# Reading an Antibody Interface on a TusA Family Protein

The surface covered here is an acidic stretch of helix with a greasy patch beside it, flanked by a proline-containing loop. It belongs to a bacterial sulfurtransferase TusA family protein, and the binder is an antibody Fv with a heavy and a light chain. All structures and binding outcomes below are computed, not measured.

Target: MEIKETLDTRGMVCPMPVLKTAKRIKEVAKGVLLEVLADDEGAIEDFPAWCEQTGNTFVKYEKREDYFSFIIKKGE

Starting antibody, heavy then light chain: VH: QVQLVQSGAEMKKPGASVKVSCKASGYTFTDSKIHWVRQAPGQGLEWMGWISPSIGLTNYAQKFQDWVTMTRDTSINTAYMELRLRSDDTAVYYCARRDSRRRGLPLDDWGQGTLVTVSS VL: DIQMTQSPSFLSASVGDRVTITCRASQGVSFLLAWYQQKPGKAPKLLIYAADKLHRGVPSRFGGSGSGTEFTLTISSLQPEDFATYYCQQSGQGGNTFGPGTKVEIK

Backbone model:
């Protein structure tokens, strides 16, 4: 069963949500789902591209009332 | 006032590469992605990819994945698109900026376009 | 990949007419939809962002609506300077995709 963790990057603008995620994902076990909260719309483009480039899996994003939730799975 | 000024027209043969430049002014270059969009004569707009100048992150349309390289030089506020050309790559190539403050991820500002003609 | 369609592909209308152009996405793109105007020999210009928001300097006769999979650009009273090709563009699914364009000619 995968363990879900949450990183809150709301209030940050490009490139900070990705940079904070890159730091945090090093401490996450393989196969674990990391939720990242961001209100920067640029993150919608950044996270899929970053995941592809770094070998992580972009699972989905969801629009909440005033922010986005991004689900990323730690890869190998 | 935002401006994107592109390099001049190019004539090339199939198998050559072209490197188009896009010099940005009027905003902080590293705060916005630069997108590349092309338009073949008489055709619609085709998105090629983007580069994030702050960290060099790129995203290419699948069609161009093995053919295009997008780079930037932040010391001169310039983005580059290099394409390995085939005979059907004649088009006007545009760079465009996304204003990070805008909702909906639009392309706010466009360069004037660079005609690349590929002839054998 | 997401498919984008526009209808009509071409229209001819008189000055003063109300013009409606429809854009459809094969998957939901939420509000992440923009409209551009392009005149011959020129770069595209942004008209509408976030589905329904007017870009600065764009005349108020232009309007956008829709969400999800179906979007509309309206020109409430067509002017001679509005003859152009209009493109929608989504940014919410699988990168960015432009619609095929709608060419508007003034009679």
């Amino acid at each position: 069963m995968e363990i879900k963790e949450t990183l809150d990057t709301r209030g940050m603008v490009c490139p900070m949500p990705v940079l904070k995620t890159a730091k945090r994902i090093k401490e996450v076990a393989k196969g674990v789902l990391l939720e990242v909260l961001a209100d920067d719309e640029g993150a919608i483009e950044d996270f899929p591209a970053w995941c592809e480039q770094t070998g992580n899996t972009f699972v989905k994003y969801e629009k909440r009332e005033d922010y986005f939730s991004f689900i990323i799975k730690k890869g190998e | 006032q935002v401006q994107l000024v592109q390099s001049g027209a190019e004539m090339k043969k199939p198998g050559a590469s072209v490197k188009v430049s896009c010099k940005a002014s009027g905003y902080t270059f590293t705060d916005s992605k630069i997108h590349w969009v092309r338009q073949a004569p008489g055709q619609g707009l085709e998105w090629m990819g983007w580069i994030s100048p702050s960290i060099g992150l790129t995203n290419y349309a699948q069609k161009f994945q093995d053919w295009v390289t997008m780079t930037r030089d932040t010391s001169i506020n310039t983005a580059y698109m290099e394409l390995r050309l085939r005979s059907d790559d004649t088009a006007v190539y545009y760079c465009a900026r996304r204003d990070s403050r805008r909702r909906g991820l639009p392309l706010d500002d466009w360069g004037q376009g660079t005609l690349v003609t590929v002839s054998s | 990949d997401i498919q984008m369609t526009q209808s009509p592909s071409f229209l001819s209308a008189s000055v003063g007419d109300r013009v409606t152009i429809t854009c459809r996405a094969s998957q939901g793109v939420s509000f992440l939809l923009a409209w551009y105007q392009q005149k011959p020999g020129k770069a595209p210009k942004l008209l509408i962002y976030a589905a329904d928001k007017l870009h600065r300097g764009v005349p108020s006769r232009f309007g956008g609506s829709g969400s999800g999979t179906e979007f509309t650009l309206t020109i409430s009273s067509l002017q001679p300077e509005d003859f152009a090709t209009y493109y929608c563009q989504q940014s919410g699914q699988g990168g960015n995709t432009f619609g095929p364009g709608t060419k508007v000619e003034i009679k």

Residues are numbered sequentially along each chain. On the target, E41, E45 and D46 supply negative charge, A49 and W50 a nonpolar face, and P15 an edge. In the starting design, heavy K33 and R98 pair with E45, K33 also with D46, and R103 with E41. Heavy L57 lies against A49, W50 and Q53, I55 against P15, and L105 against E41, I44 and E45. The light chain adds F31 near E41 and K63, a backbone hydrogen bond from G92 to Y61, and one from N96 to E45.

Each variant below changes the working design, meaning the best one so far.

## Heavy N59→L

Heavy N59, in CDR-H2, rests its polar side chain on the target's A49. The change makes it a nonpolar leucine.

A note on N59→L: it is predicted to improve affinity for the target, and it joins the working design. L59 still sits on A49, while light N96 loses its hydrogen bond to E45. A greasy side chain probably suits alanine better than an amide does.

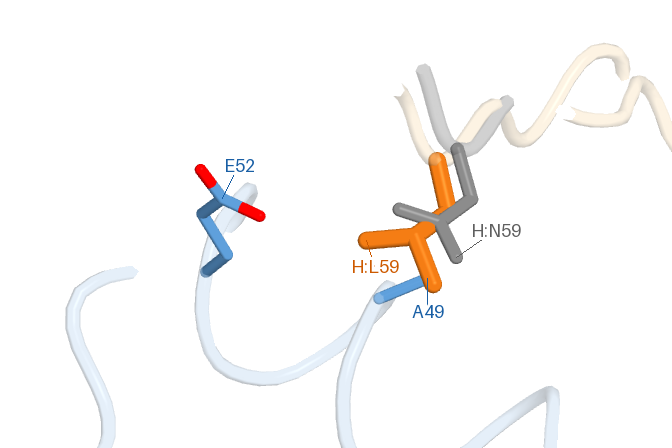
Heavy N59→L beside target residues A49 and E52, with the old side chain in gray, the new one in orange and the target in blue. Throughout, dashed lines are the polar contacts of just the one model drawn; a bond that most other predictions lack is treated as absent in the text.

## Heavy L57→R

Heavy L57, also in CDR-H2, touches A49, W50 and Q53. Arginine brings length and positive charge.

The L57→R mutation is predicted to compromise affinity severely, so the working design stands. The model finds no reliable placement for the variant. A likely reason is that a charged group is poorly matched to the nonpolar surface of A49 and W50.

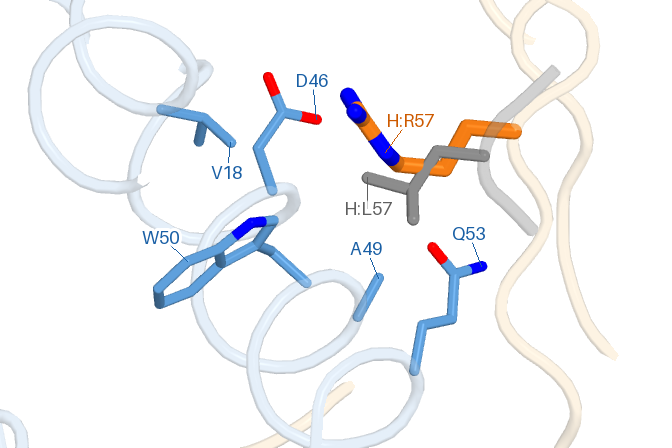
Heavy L57→R near target residues V18, D46, A49, W50 and Q53.

## Heavy I55→F / Light S91→Y

Heavy I55 rests on the target's P15, and light S91, in CDR-L3, only grazes I44. Both become aromatic.

As far as binding the target goes, the pair is predicted to be strongly detrimental, and it is set aside. Neither new side chain has a trustworthy position. The added bulk may be hard to fit, but the variant cannot say at which site.

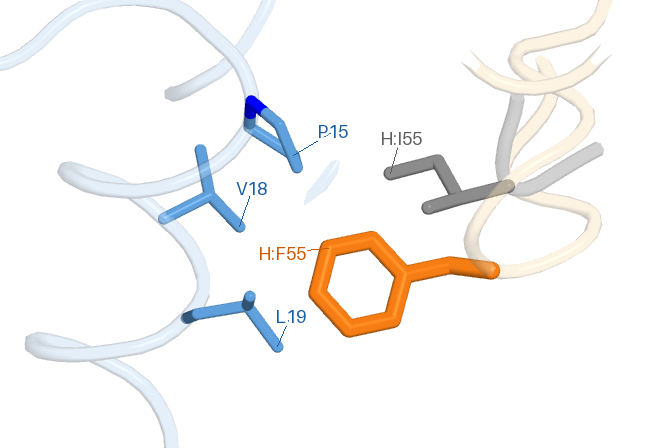
Heavy I55→F near target residues P15, V18 and L19.

## Heavy L57→Y

Position 57 changes again, from the leucine on A49, W50 and Q53 to tyrosine, which is larger, aromatic and carries a hydroxyl.

L57→Y is evaluated for its effect on binding, and the computed call is heavily unfavorable; the working design is kept. No dependable pose emerges. Tyrosine is probably too large or too polar for the space leucine fills.

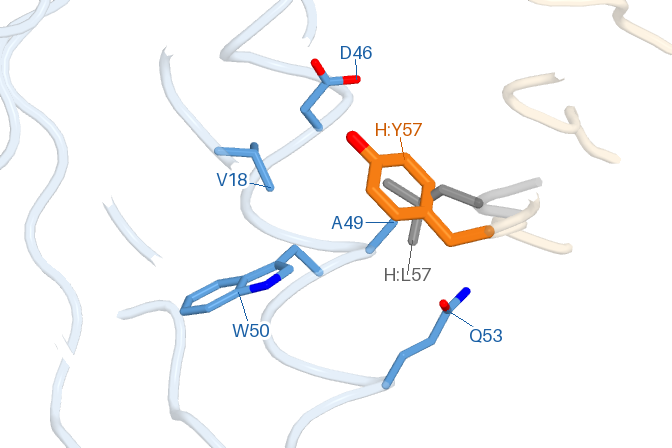
Heavy L57→Y near target residues V18, D46, A49, W50 and Q53.

## Heavy L59→N / Light G92→F

This variant returns heavy L59, on A49, to asparagine. It also gives light G92, whose backbone hydrogen-bonds to Y61, a phenylalanine side chain.

Annotation for the pair: affinity-reducing, by prediction, so L59 and G92 stay. N59 still meets A49, and F92 stacks its bulk on Y61 in place of the hydrogen bond. Losing that bond, or the greasy contact at 59, may cost affinity; the two effects are not separated.

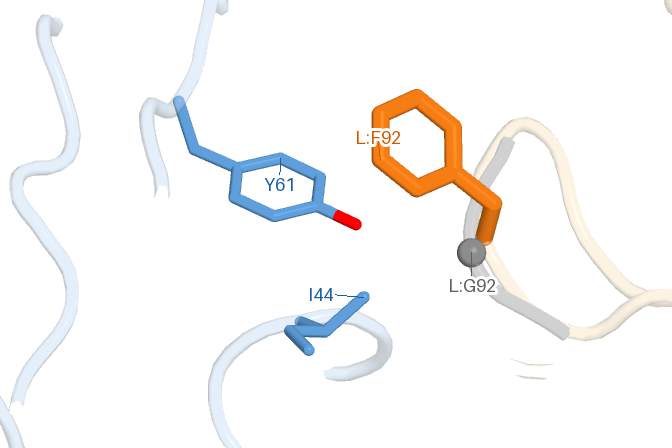
Light G92→F beside target residues I44 and Y61.

## Heavy L57→I / Light L32→M

Heavy L57 becomes isoleucine, equal in size but branched differently. Light L32, in CDR-L1, lies close to E41, I44 and Y61 without firm contact, and becomes methionine.

The variant shows much reduced predicted binding, and the working design is unchanged. The modelled complex is too uncertain to read contacts from. Both changes keep a nonpolar side chain, so shape may matter more than greasiness, though which site is responsible stays open.

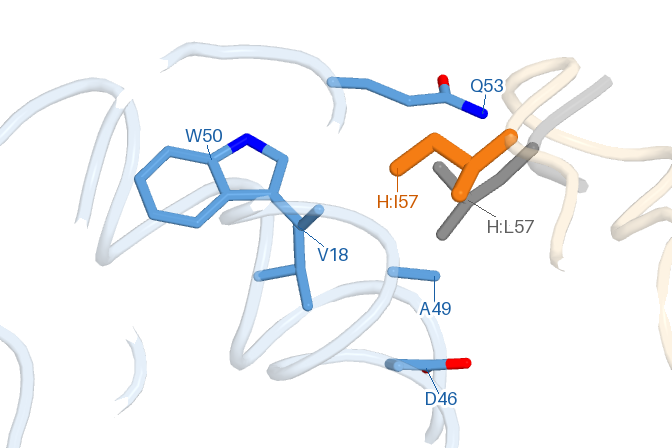
Heavy L57→I near target residues V18, D46, A49, W50 and Q53.

## Heavy R98→Q

Heavy R98, in CDR-H3, lies against E45 and forms a salt bridge with it. Glutamine is polar but uncharged.

A note on R98→Q: it is predicted to weaken affinity greatly, and R98 is retained. Q98 holds no lasting contact, and heavy K33 loses its own contacts with E45. Heavy W50 gains a hydrogen bond to E45, and L105 trades I44 for G42. The missing positive charge opposite a glutamate is the likeliest cause.

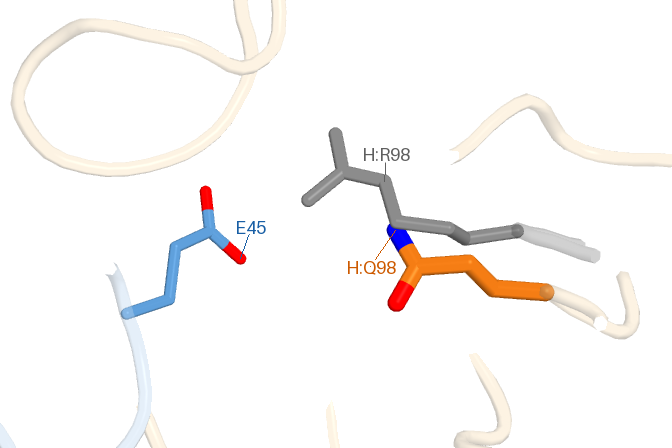
Heavy R98→Q beside target residue E45.

## Heavy L105→Y

Heavy L105, in CDR-H3, nestles against E41, I44 and E45. Tyrosine is bigger and more polar.

The L105→Y mutation is predicted to compromise affinity by a wide margin, so leucine remains. The new side chain cannot be placed with confidence. The site may lack room for an aromatic ring.

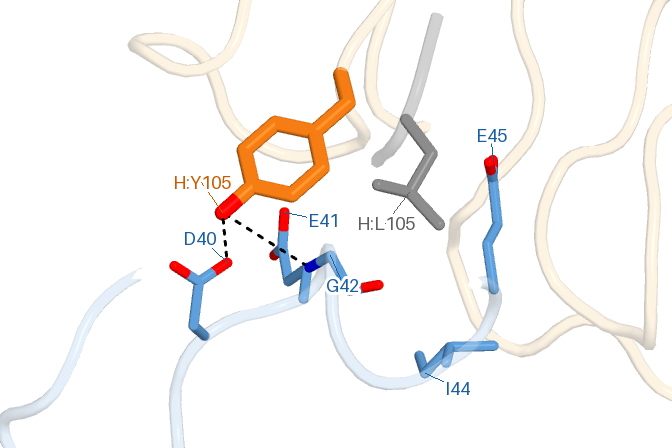
Heavy L105→Y near target residues D40, E41, G42, I44 and E45.

## Heavy G104→A / Light L32→S

Heavy G104 hydrogen-bonds to E41 through its backbone, and alanine adds a methyl group. Light L32, near E41, I44 and Y61, becomes a small, polar serine.

As far as binding the target goes, this pair is predicted to be markedly detrimental, and neither change is carried forward. The predicted complex is unreliable. Extra bulk at 104 or lost nonpolar surface at 32 could each contribute.

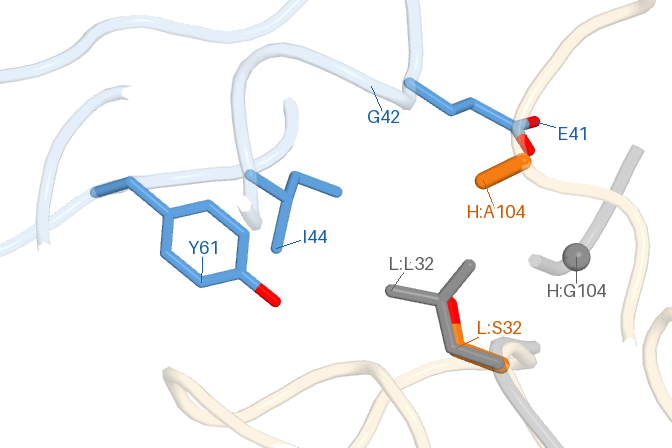
Heavy G104→A and light L32→S, laid onto the earlier design's pose, near target residues E41, G42, I44 and Y61.

## Heavy I55→F / Heavy L59→N / Light G92→D

Three sites change: heavy I55 on P15, heavy L59 on A49, and light G92, with its backbone bond to Y61. The last becomes a negatively charged aspartate.

The triple variant is evaluated for binding, and the computed call is strongly unfavorable; the working design holds. Yet F55 still meets P15, N59 still meets A49, D92 touches and hydrogen-bonds to Y61, and light L32 gains I44. These contacts do not explain the loss.

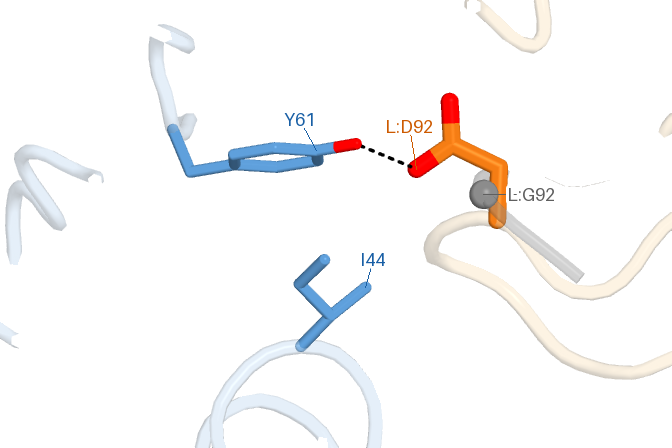
Light G92→D beside target residues I44 and Y61.

## Heavy L57→A / Heavy R102→Y

Heavy L57 is trimmed to alanine, leaving little to cover A49, W50 and Q53. Heavy R102, in CDR-H3, passes near E41 without a firm contact, and becomes tyrosine.

Annotation for the pair: strongly affinity-reducing, as predicted, so both original residues stay. The model settles on no clear arrangement. Lost nonpolar surface at 57 and lost positive charge near E41 are both plausible causes.

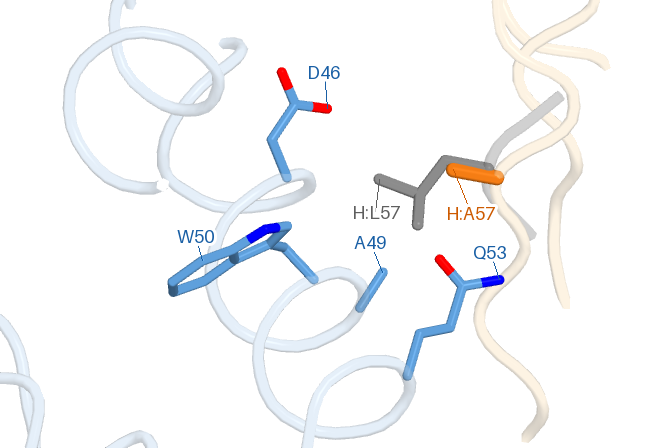
Heavy L57→A near target residues D46, A49, W50 and Q53.

## Heavy R98→H

Heavy R98 again, with its salt bridge to E45, now becomes histidine, which is shorter and only partly charged at best.

The variant shows reduced predicted binding, and arginine stays. H98 makes no stable contact, and heavy L105 drops I44. A weaker positive charge facing E45 probably accounts for the loss.

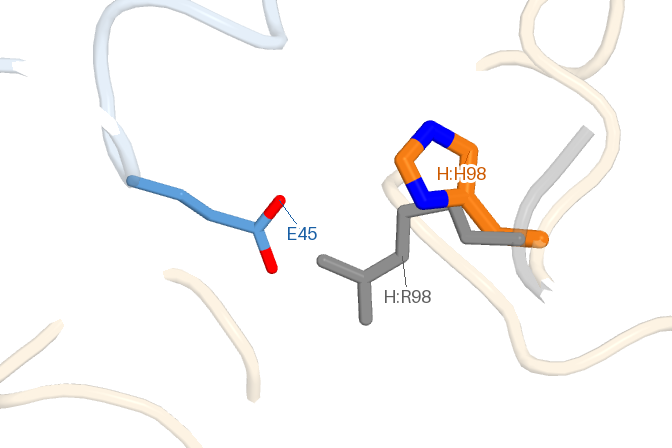
Heavy R98→H beside target residue E45.

## Heavy R98→T

Threonine at heavy 98 is short and neutral, replacing the arginine paired with E45.

A note on R98→T: it is predicted to weaken affinity substantially, and the working design keeps R98. No pose is firm enough to describe. Threonine lacks both the reach and the charge to replace the salt bridge.

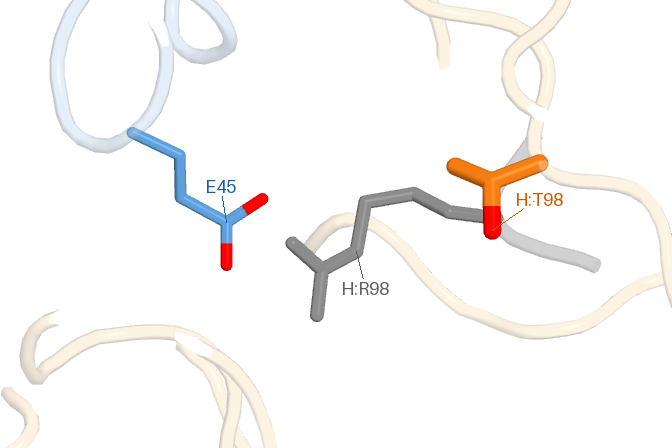
Heavy R98→T beside target residue E45.

## Heavy K33→Y / Light V29→S

Heavy K33, in CDR-H1, lies on E45 and forms salt bridges with E45 and D46. It becomes tyrosine, giving up the charge for an aromatic ring. Light V29, in CDR-L1, has no steady target contact and becomes serine.

The double mutation is predicted to boost affinity greatly, and both changes enter the working design. Y33 covers C14, P15 and D46 and hydrogen-bonds to D46, while S29 still touches nothing steadily. Heavy W50 now hydrogen-bonds to E45 and heavy S54 reaches P15, though W50 leaves A49, L57 leaves Q53 and R98 no longer lies against E45. Tyrosine plausibly suits a site that mixes nonpolar and acidic groups.

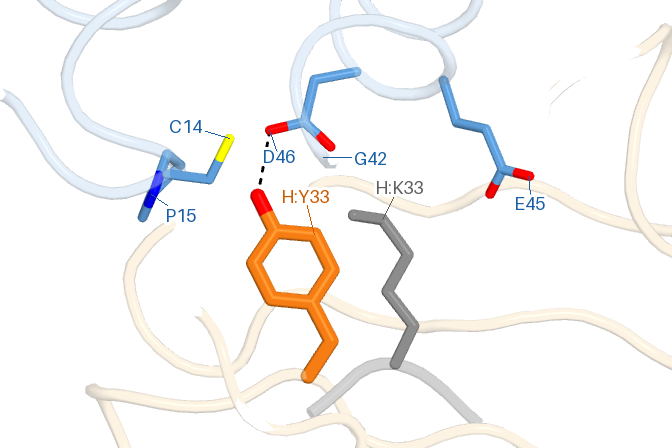
Heavy K33→Y near target residues C14, P15, G42, E45 and D46.

## Light F31→K

Light F31, in CDR-L1, lies on E41, K63 and F68. Lysine replaces its ring with a flexible positive charge.

As far as binding the target goes, F31→K is predicted to be neutral, so F31 simply stays. K31 finds no lasting contact, and heavy R103 loses its salt bridge with E41. Why these losses cost nothing overall is not evident from the contacts.

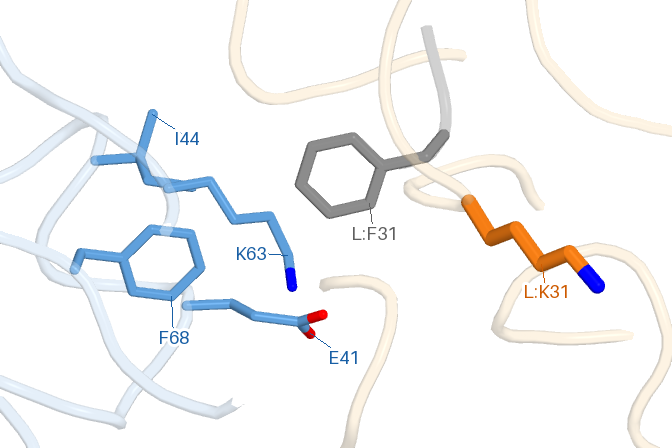
Light F31→K near target residues E41, I44, K63 and F68.

## Heavy S54→M / Heavy T58→Y / Light G92→Y

Heavy S54 touches P15, heavy T58 only skims A49 and Q53, and light G92 now hydrogen-bonds to E45 through its backbone. All three gain larger side chains.

The triple variant is evaluated for binding, and the computed call is favorable; it becomes the working design. M54 stays on P15, and Y58 covers Q53 and bonds to it through its backbone. Y92 rests on I44 and hydrogen-bonds to Y61. Heavy S100 gains V13, while L59 leaves A49. Greater contact surface may help, but no single change can claim the gain.

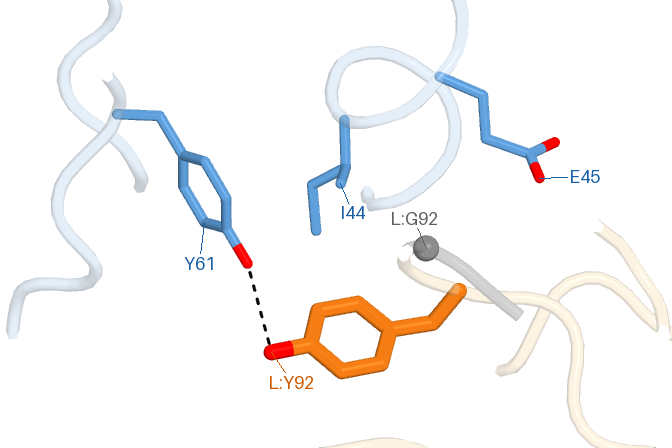
Light G92→Y near target residues I44, E45 and Y61.

## Heavy L57→V / Heavy S100→R / Heavy L105→I

Heavy L57 now touches D46, A49 and W50. Heavy S100 lies on V13 and its side chain hydrogen-bonds to the backbone of C14. Heavy L105 rests on E41 and G42. They become valine, arginine and isoleucine.

Annotation for the triple change: heavily affinity-reducing, by prediction, and all three residues are kept. No convincing pose remains. Altered shape at two leucines and added bulk and charge at 100 may all matter, with no way to divide the blame.

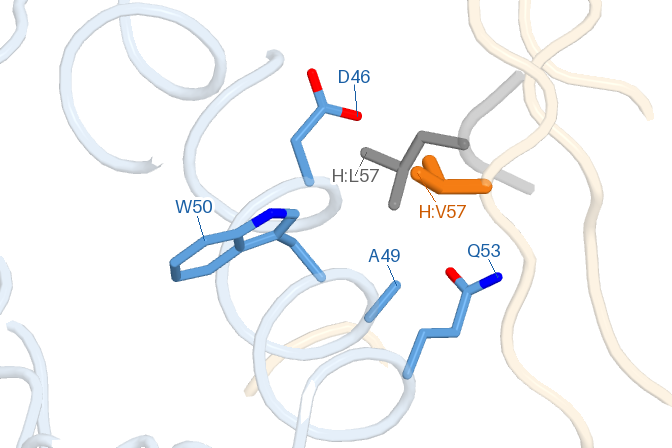
Heavy L57→V near target residues D46, A49, W50 and Q53.

## Heavy Y33→K

This change alone returns heavy Y33, on C14, P15 and D46, to lysine.

The variant shows reduced predicted binding, and Y33 stays. K33 regains its salt bridges with E45 and D46, and the whole pose shifts. Heavy H35 bonds to E45, and W50 and L59 return to A49, but W50 gives up its hydrogen bond to E45. Charge pairing alone apparently does not make up for tyrosine's broader contact.

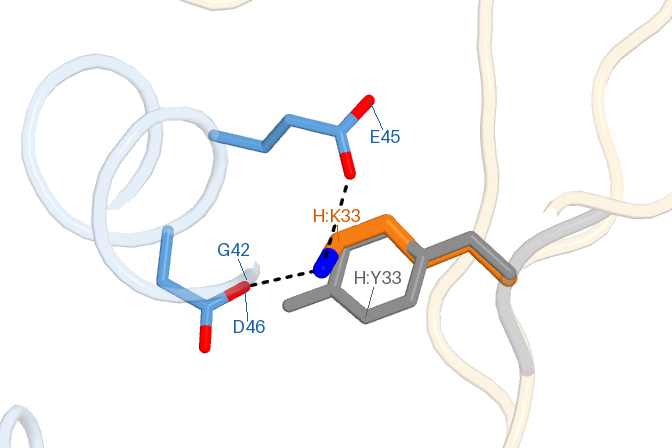
Heavy Y33→K near target residues G42, E45 and D46, with the old binder laid onto the new pose.

## The final design

The best design overall carries heavy Y33, M54, Y58 and L59, and light S29 and Y92. Its predicted affinity is far better than the starting antibody's, with a confidently modelled interface.

Final antibody, heavy then light chain: VH: QVQLVQSGAEMKKPGASVKVSCKASGYTFTDSYIHWVRQAPGQGLEWMGWISPMIGLYLYAQKFQDWVTMTRDTSINTAYMELRLRSDDTAVYYCARRDSRRRGLPLDDWGQGTLVTVSS VL: DIQMTQSPSFLSASVGDRVTITCRASQGSSFLLAWYQQKPGKAPKLLIYAADKLHRGVPSRFGGSGSGTEFTLTISSLQPEDFATYYCQQSYQGGNTFGPGTKVEIK

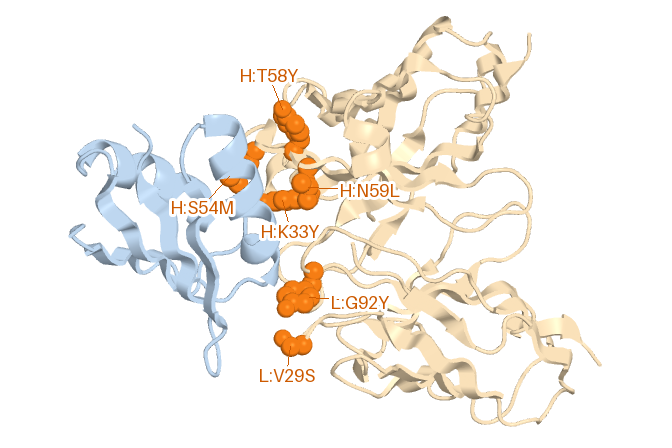
The whole final complex, with the target in pale blue, the binder in pale orange and the side chains that differ from the start as orange spheres.

## What this target wants from a binder

The predictions favor an aromatic residue with a polar group at heavy 33, facing C14, P15 and D46. Tyrosine arrives alongside a light-chain change, but the later return to lysine, made alone, supports it.

Heavy 57 calls for leucine against A49 and W50. Arginine and tyrosine fail there on their own, and isoleucine, alanine and valine fail in company. Heavy 105 also favors leucine: tyrosine alone is costly, and isoleucine is tested only within a losing trio.

Arginine is the predicted choice at heavy 98, where glutamine, histidine and threonine all lose. Those tests precede Y33, however, and the final interface shows no steady contact from R98, so its present role is less certain. Heavy 59 leans toward leucine over asparagine.

Methionine at heavy 54, on P15, and tyrosines at heavy 58 and light 92, near Q53 and Y61, are favored only as a set. At light 92, phenylalanine and aspartate appear only in losing combinations. Light 31 seems tolerant. The changes to avoid are charge or excess bulk at heavy 57, and an aromatic ring at heavy 105.